Side-chain swaps in a nanobody against ribosomal protein bS16c

The target was small ribosomal subunit protein bS16c: MVKLRLKRCGRKQRAVYRIVAIDVRSRREGRDLQKVGFYDPIKSQTYLNVPAILDFLEKGAQPTETVYDILKRAEVFKEFRLNQTKFN

The starting nanobody, numbered sequentially rather than by an antibody scheme, was: QVQLVESGGGLVQAGGSLRLSCAASGSSLTLLNGGWYRQAPGKQREVVATSYLYGPTDYADSVKGRFTISRDNDKNTVDLQMNNLKPEDTADYYCRAVLRDSRGNYYIYWGQGTQVTVSS

Here is the predicted structure of the unmutated complex.
């Protein structure tokens, strides 16, 4: 099972977030499959690798609620008619 | 590298008009969606109008018939014409843009804001 989730950057005083695809089955490896975006809440800047995100979603990846909201506000789903019924 | 620059704010009397302009740099980027948001003191930021590259324009109910959003894809600008202004339109106005590069990556930026004050 692959999830799309935020991963906090390791800086102590200036949290920024990567949006990553991660295989939750691979607990021992625990590594990100791919970085597909970046969110800086301080600068209010977002970067999305939309082709990669859509490829993961088509393969059954599940976004967390926070990532889903980011994609919805960027209107990623409008162009591709993806039926994102629920998180779970 | 990309910056959103808002302009056109100021002081205007009720019933007057202002035109806000938002320009995005980067000739290789396509403006997909552009919108204007506003925030009055002590309140949450709210959407005023959104111009989509495809599909109908959206307006907040409180501004329908008074505000018109427009875009110029050659200049990557998103403008908000505000007519028949009311004191309740007083706020900081922010531009938000969704831009796409030739590889399909999306970039989402906010402007720094421009103040609109409507006096009665």
């Amino acid at each position: 099972m692959v999830k799309l989730r935020l991963k906090r950057c390791g800086r102590k005083q200036r949290a920024v977030y990567r949006i990553v695809a991660i295989d939750v089955r691979s607990r021992r490896e625990g590594r990100d499959l791919q970085k597909v975006g970046f969110y800086d809440p301080i600068k209010s800047q977002t970067y999305l690798n939309v082709p990669a995100i859509l490829d993961f979603l088509e393969k059954g990846a599940q976004p967390t609620e926070t990532v889903y909201d980011i994609l919805k506000r960027a209107e990623v789903f409008k162009e591709f008619r993806l039926n994102q019924t629920k998180f779970n | 590298q990309v910056q959103l620059v808002e302009s056109g704010g100021g002081l205007v009397q009720a019933g007057g008009s202002l035109r806000l302009s938002c320009a995005a740099s980067g000739s290789s980027l396509t403006l997909l969606n552009g919108g204007w948001y506003r925030q009055a003191p002590g309140k949450q930021r709210e959407v005023v109008a959104t111009s989509y590259l495809y599909g109908p324009t959206d307006y907040a109910d409180s501004v329908k018939g008074r505000f018109t959003i427009s875009r110029d894809n050659d200049k990557n600008t998103v403008d908000l014409q505000m007519n028949n202004l009311k004191p309740e339109d007083t706020a900081d106005y922010y531009c938000r843009a969704v831009l796409r590069d030739s590889r399909g990556n999306y970039y989402i930026y906010w402007g720094q804001g421009t103040q609109v004050t409507v006096s009665s």

Every structure and binding effect described here is a computational prediction, not a measurement.

The first design made the swap Y109M in the nanobody's CDR3 loop, where tyrosine had rested against the target's Q45. This was expected to reduce affinity. The variant could not be placed reliably on the target, leaving the reason unclear, and the starting sequence remained the working design.

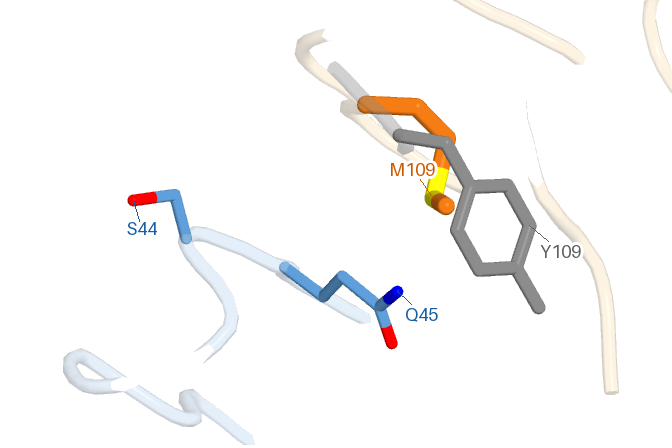
Y109M near target S44 and Q45, with the old side chain gray, the new one orange and target residues blue. The close-ups each come from a single predicted structure, whose polar contacts are dashed; the text follows the consensus of the predictions, so the two can differ.

Next came Y52F/Y54K/R96N/R103S. In CDR2, Y52 had hydrogen-bonded to target E75 and Y54 had grazed E79; in CDR3, R96 had bonded to the target backbone at R73 and R103 had brushed P51. The combination was predicted to be deleterious. No dependable binding geometry emerged, though losing the Y52 hydroxyl and the reach of R96 may have mattered.

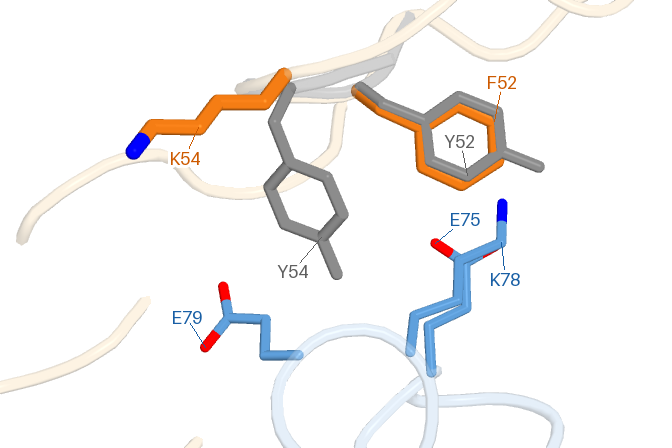
Y52F and Y54K, laid onto the earlier design's pose, near target E75, K78 and E79.

Y52Q/R96V/G104A/Y106H changed the same two hydrogen-bonding residues, plus G104, which skimmed target L48, V50 and P51, and Y106. That tyrosine paired backbones with target L48, lay against L48, V50 and V76, and bonded to E79. Affinity was expected to fall. With the placement uncertain, no single swap could be blamed.

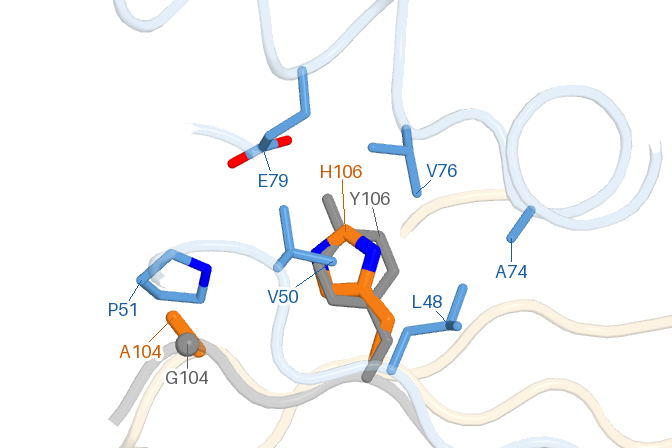
Y106H and G104A near target L48, V50, P51, V76 and E79.

Y52W/R96K/R103L/I108F revisited three positions and added I108, which paired backbones with target T46 and nestled against T46 and A74. These swaps were predicted to be deleterious. The model gave no trustworthy complex, so crowding by the larger rings was only a possibility.

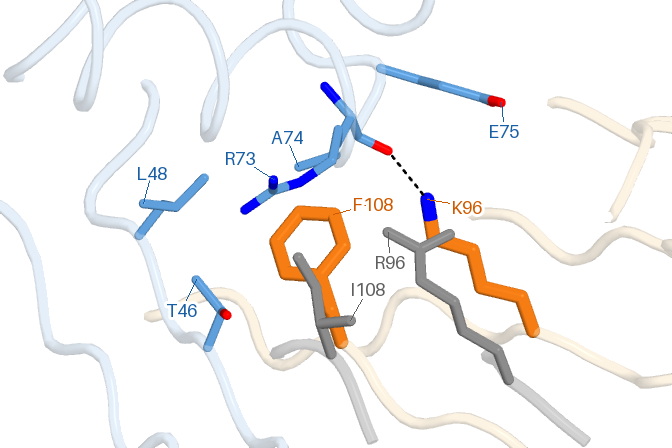
I108F and R96K near target T46, L48, R73, A74 and E75.

V98I/Y107W altered two CDR3 residues: V98 had just reached target A74, and Y107 had leaned on Y47. The pair was expected to enhance affinity and became the working design. I98 now sat against A74, while W107 spread across F38, Q45 and Y47. Elsewhere, binder Y52 bonded to target K78, binder N105 met N49, and binder I108 met L48. The larger hydrophobic side chains probably covered more surface, though their contributions could not be separated.

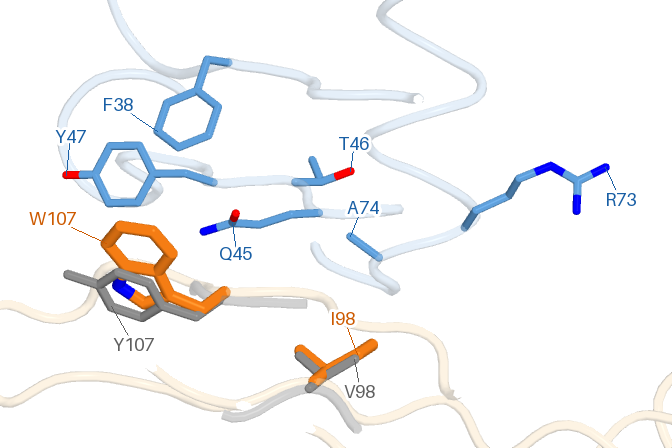
Y107W and V98I near target F38, Q45, Y47 and A74.

Y106N replaced the tyrosine that paired backbones with target L48, covered V50 and V76, and bonded to E79. This one swap was predicted to be strongly deleterious. No reliable arrangement was found. Short, polar asparagine probably could neither cover the valines nor reach the glutamate.

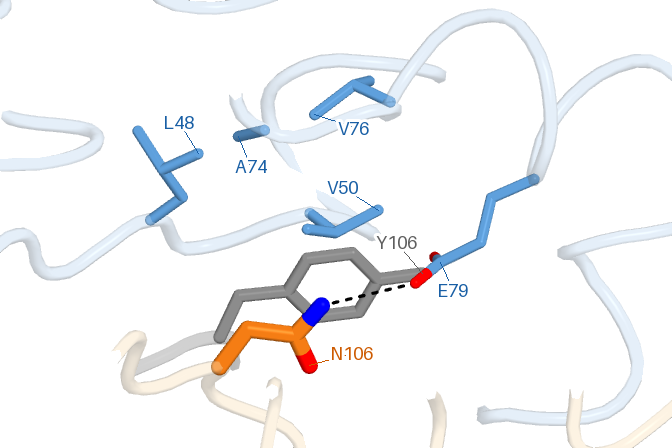
Y106N near target L48, V50, V76 and E79.

Y52R changed a CDR2 tyrosine that now lay against target K78 and hydrogen-bonded to it. It was expected to enhance affinity greatly, and was carried forward. Arginine rested on target E75 and formed a salt bridge with it. That charge pairing apparently outweighed both the nearby positive charge of K78 and the loss of binder I108's contact with target L48.

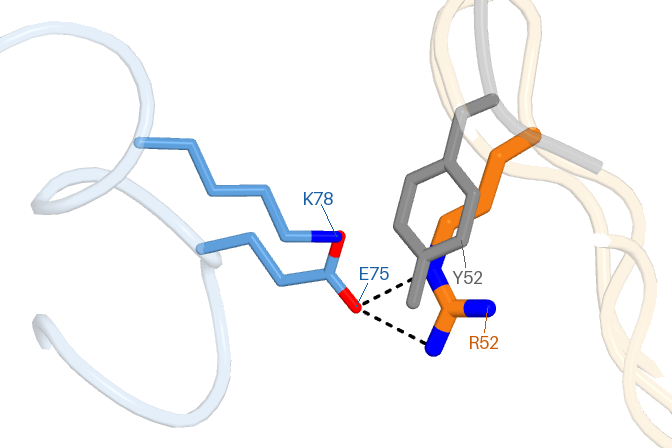
Y52R near target E75 and K78.

I98L/G104S/N105Y/Y106I reworked CDR3. I98 had touched target A74, G104 had skimmed V50 and P51, N105 had bonded to Y47 and lain against Y47 and N49, and Y106 had spanned V50, V76 and E79. A large drop in affinity was predicted. The complex was poorly defined, but removing Y106, already costly alone, was a plausible cause.

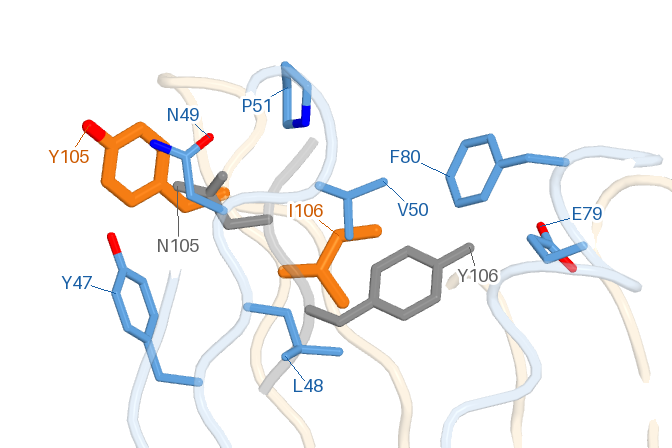
Y106I and N105Y near target Y47, L48, N49, V50 and E79.

In N33H/I98K/R100N/G104D, the old CDR1 residue N33 had bonded to target E75, I98 had met A74, R100 had grazed E79, and G104 had skimmed V50 and P51. The set was predicted to be highly deleterious. H33 touched E75 without a hydrogen bond, K98 bonded to the A74 backbone, N100 lost contact, and D104 remained peripheral. Binder R52 also stopped lying against E75. Weaker contacts around that glutamate may have contributed.

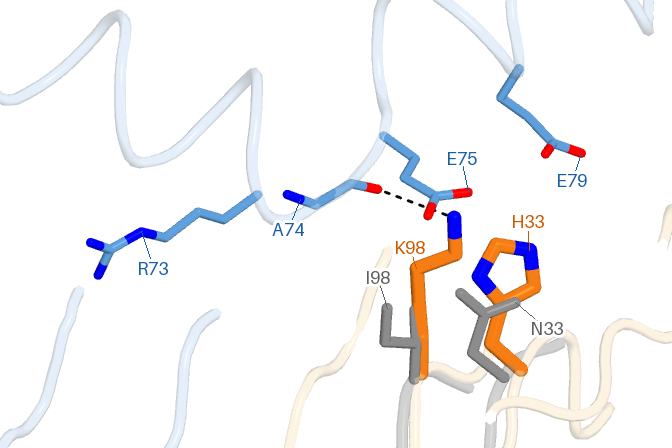
I98K and N33H near target R73, A74, E75 and E79.

L32I/L99F/Y106R/W107F changed two residues without steady target contacts, along with Y106, over target V50 and V76, and W107, over F38 and Y47. This was expected to reduce affinity sharply. I32 brushed A74 and E75, and F99 stayed clear. R106 kept tyrosine's backbone pairing and valine contacts, adding backbone bonds to A74 and E75 and a salt bridge to E79. However, F107 lost F38, and binder N105 lost its Y47 bond and N49 contact. Those losses may have outweighed the gains.

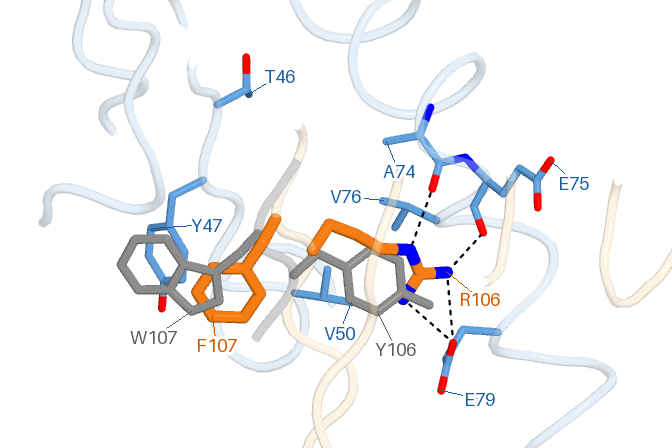
Y106R and W107F near target Y47, V50, A74, E75, V76 and E79.

T30I/R52Y/T57P/W107Y replaced two threonines without steady contacts, the arginine paired with target E75, and the tryptophan on F38 and Y47. The design was predicted to be strongly deleterious. Its placement was unresolved, but undoing two swaps from earlier gains offered a likely explanation.

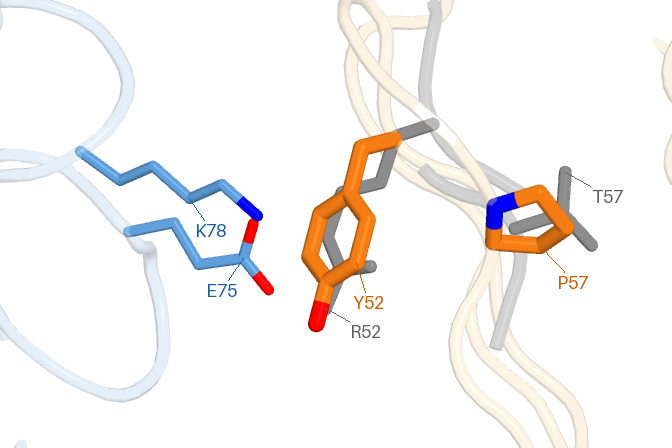
R52Y and T57P, with target E75 and K78.

N105M exchanged the asparagine that bonded to target Y47 and lay against Y47 and N49. Expected affinity fell steeply. Methionine kept both surface contacts, and binder I108 regained target L48, but the hydrogen bond vanished. This suggested that the position needed a well-placed polar group as well as contact.

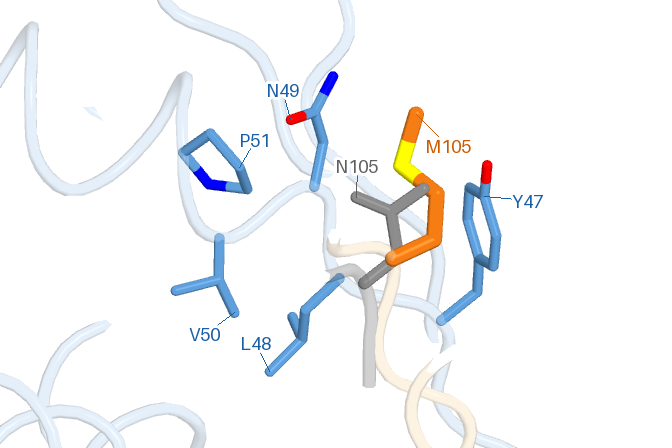
N105M near target Y47, L48 and N49.

G104E added a side chain where glycine had only skimmed target V50 and P51. The swap was predicted to be deleterious. Glutamate made the same faint contacts, so these did not explain the result; the loop may have depended on glycine's backbone freedom.

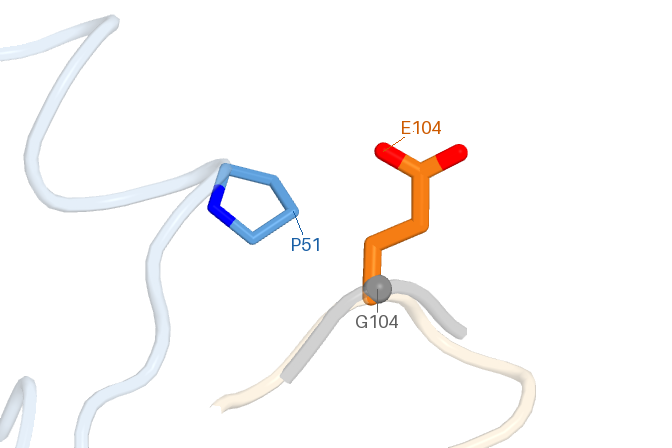
G104E near target P51.

N33G/R103Y/Y106I/Y109R replaced residues that had, respectively, bonded to target E75, brushed P51, spanned V50, V76 and E79, and rested on Q45. Together they were expected to reduce affinity greatly. No credible complex resulted. Neither glycine nor isoleucine could have supplied the original side-chain bonds to the glutamates.

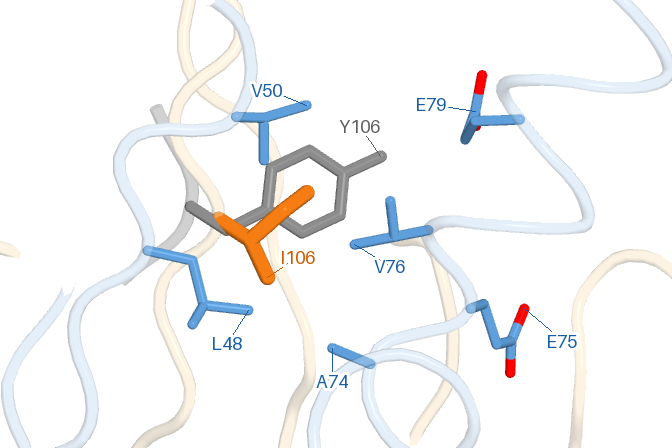
Y106I near target L48, V50, V76 and E79.

N33H/R52N/G104N/Y109L changed the hydrogen-bond and salt-bridge partners of target E75, the glycine beside P51, and the tyrosine on Q45. The prediction was deleterious. H33 bonded to E75, N104 leaned on P51, and L109 retained Q45, while binder I98 and I108 gained E75 and L48. Neutral N52 only grazed E75, making the missing salt bridge a likely cost.

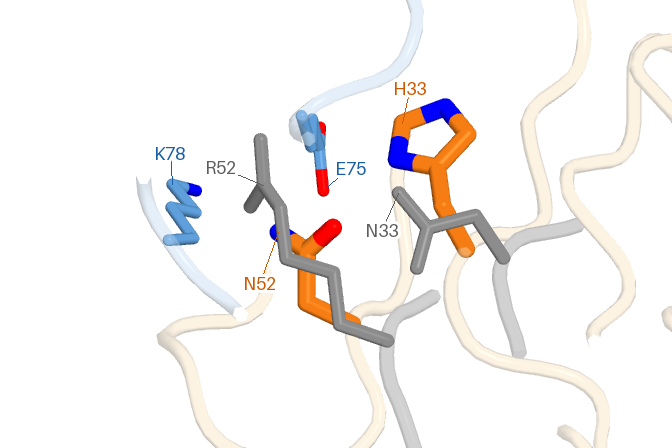
R52N and N33H near target E75 and K78.

R52N/I98M/R103L/I108Q replaced the arginine paired with target E75, the arginine brushing P51, and both isoleucines on A74, of which I108 also met T46. A marked loss of affinity was expected. The geometry was uncertain, but giving up the salt bridge while putting polar glutamine on a hydrophobic spot could account for it.

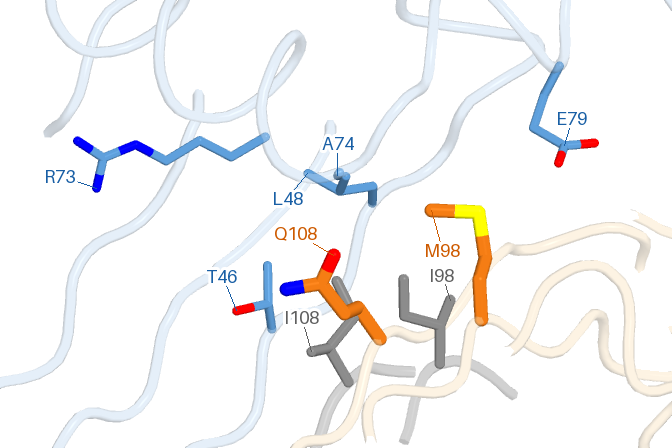
I108Q and I98M near target T46, L48 and A74.

R96K/N105R altered the residues that hydrogen-bonded to the target's R73 backbone and to Y47. The pair was predicted to be highly deleterious. K96 merely grazed R73, and R105, like methionine before it, touched Y47 and N49 without bonding. Keeping a positive charge at binder position 96 did not appear to substitute for arginine's reach.

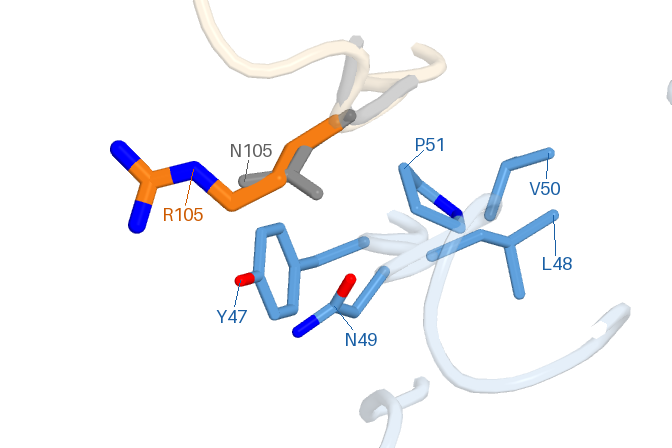
N105R near target Y47, L48 and N49.

Y54R/T57P/D58E/Y109M changed three CDR2 residues without steady target contacts and the tyrosine on target Q45. The combination was predicted to be beneficial and became the working design. The CDR2 replacements still made no steady contact, and M109 kept Q45. Binder I98 gained target E75 and binder I108 regained L48, while R52 no longer lay against E75 but kept its salt bridge. An indirect adjustment of the loops was possible. Y109M alone had been unfavorable in the starting sequence, so it could not be credited by itself.

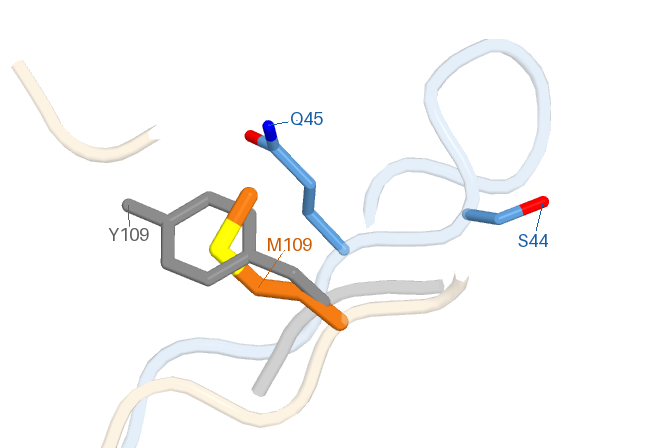
Y109M near target S44 and Q45.

R96D/G104R replaced the arginine bonded to the target's R73 backbone and the glycine skimming V50 and P51. This was expected to reduce affinity substantially. R104 met P51 and formed a salt bridge with E79, but D96 lost contact and binder I98 left E75. Aspartate cannot donate the lost hydrogen bond, and removing glycine may also have strained the loop.

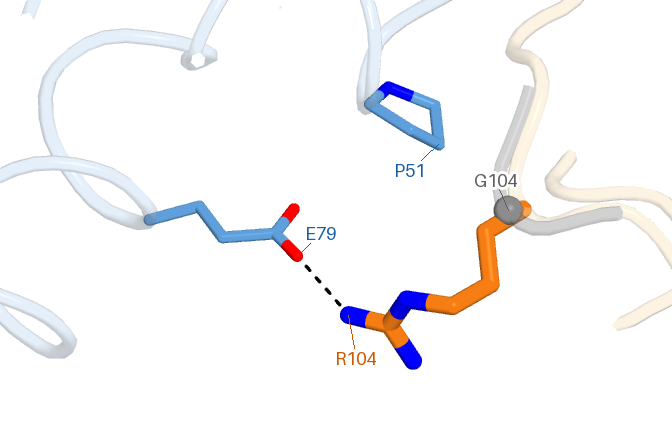
G104R near target P51 and E79.

The best design overall carried Y52R/Y54R/T57P/D58E/V98I/Y107W/Y109M. It had a confidently modelled interface and was expected to bind far more strongly than the start: QVQLVESGGGLVQAGGSLRLSCAASGSSLTLLNGGWYRQAPGKQREVVATSRLRGPPEYADSVKGRFTISRDNDKNTVDLQMNNLKPEDTADYYCRAILRDSRGNYWIMWGQGTQVTVSS

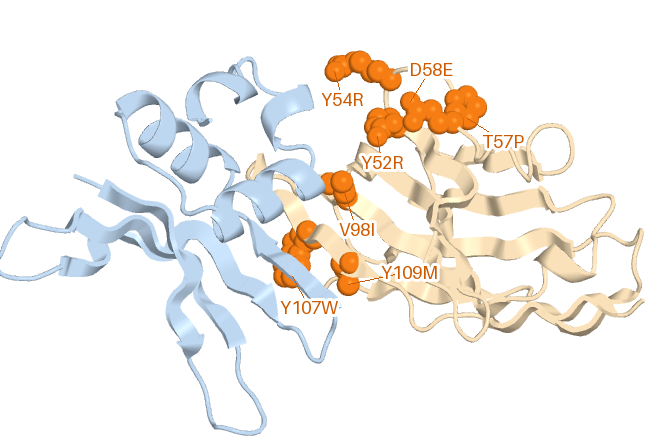
The final complex, with the target pale blue, the binder pale orange and side chains that differ from the start as orange spheres.

The predictions favored a CDR3 running alongside the target's S44 to L48 strand, with binder Y106, I108 and W110 pairing backbones with target L48, T46 and S44. Position 106 suited tyrosine, whose ring covered V50 and V76 while its hydroxyl could reach E79. Position 107 suited a broad aromatic over F38 and Y47, and positions 98 and 108 suited isoleucines around A74.

The favored polar contacts were specific. Binder R52 and N33 engaged target E75, binder R96 bonded to the R73 backbone, binder N105 bonded to Y47, and binder R100 formed a salt bridge with E79 in the final model.

Single swaps argued most clearly for arginine at binder position 52 and against asparagine at 106, methionine at 105 and glutamate at 104. Every design that replaced R96, G104, N105 or Y106 was predicted to lose affinity, although most also carried other swaps. New salt bridges to target E79 did not rescue designs that gave up established contacts, so the predictions favored adding contacts while keeping the existing ones intact.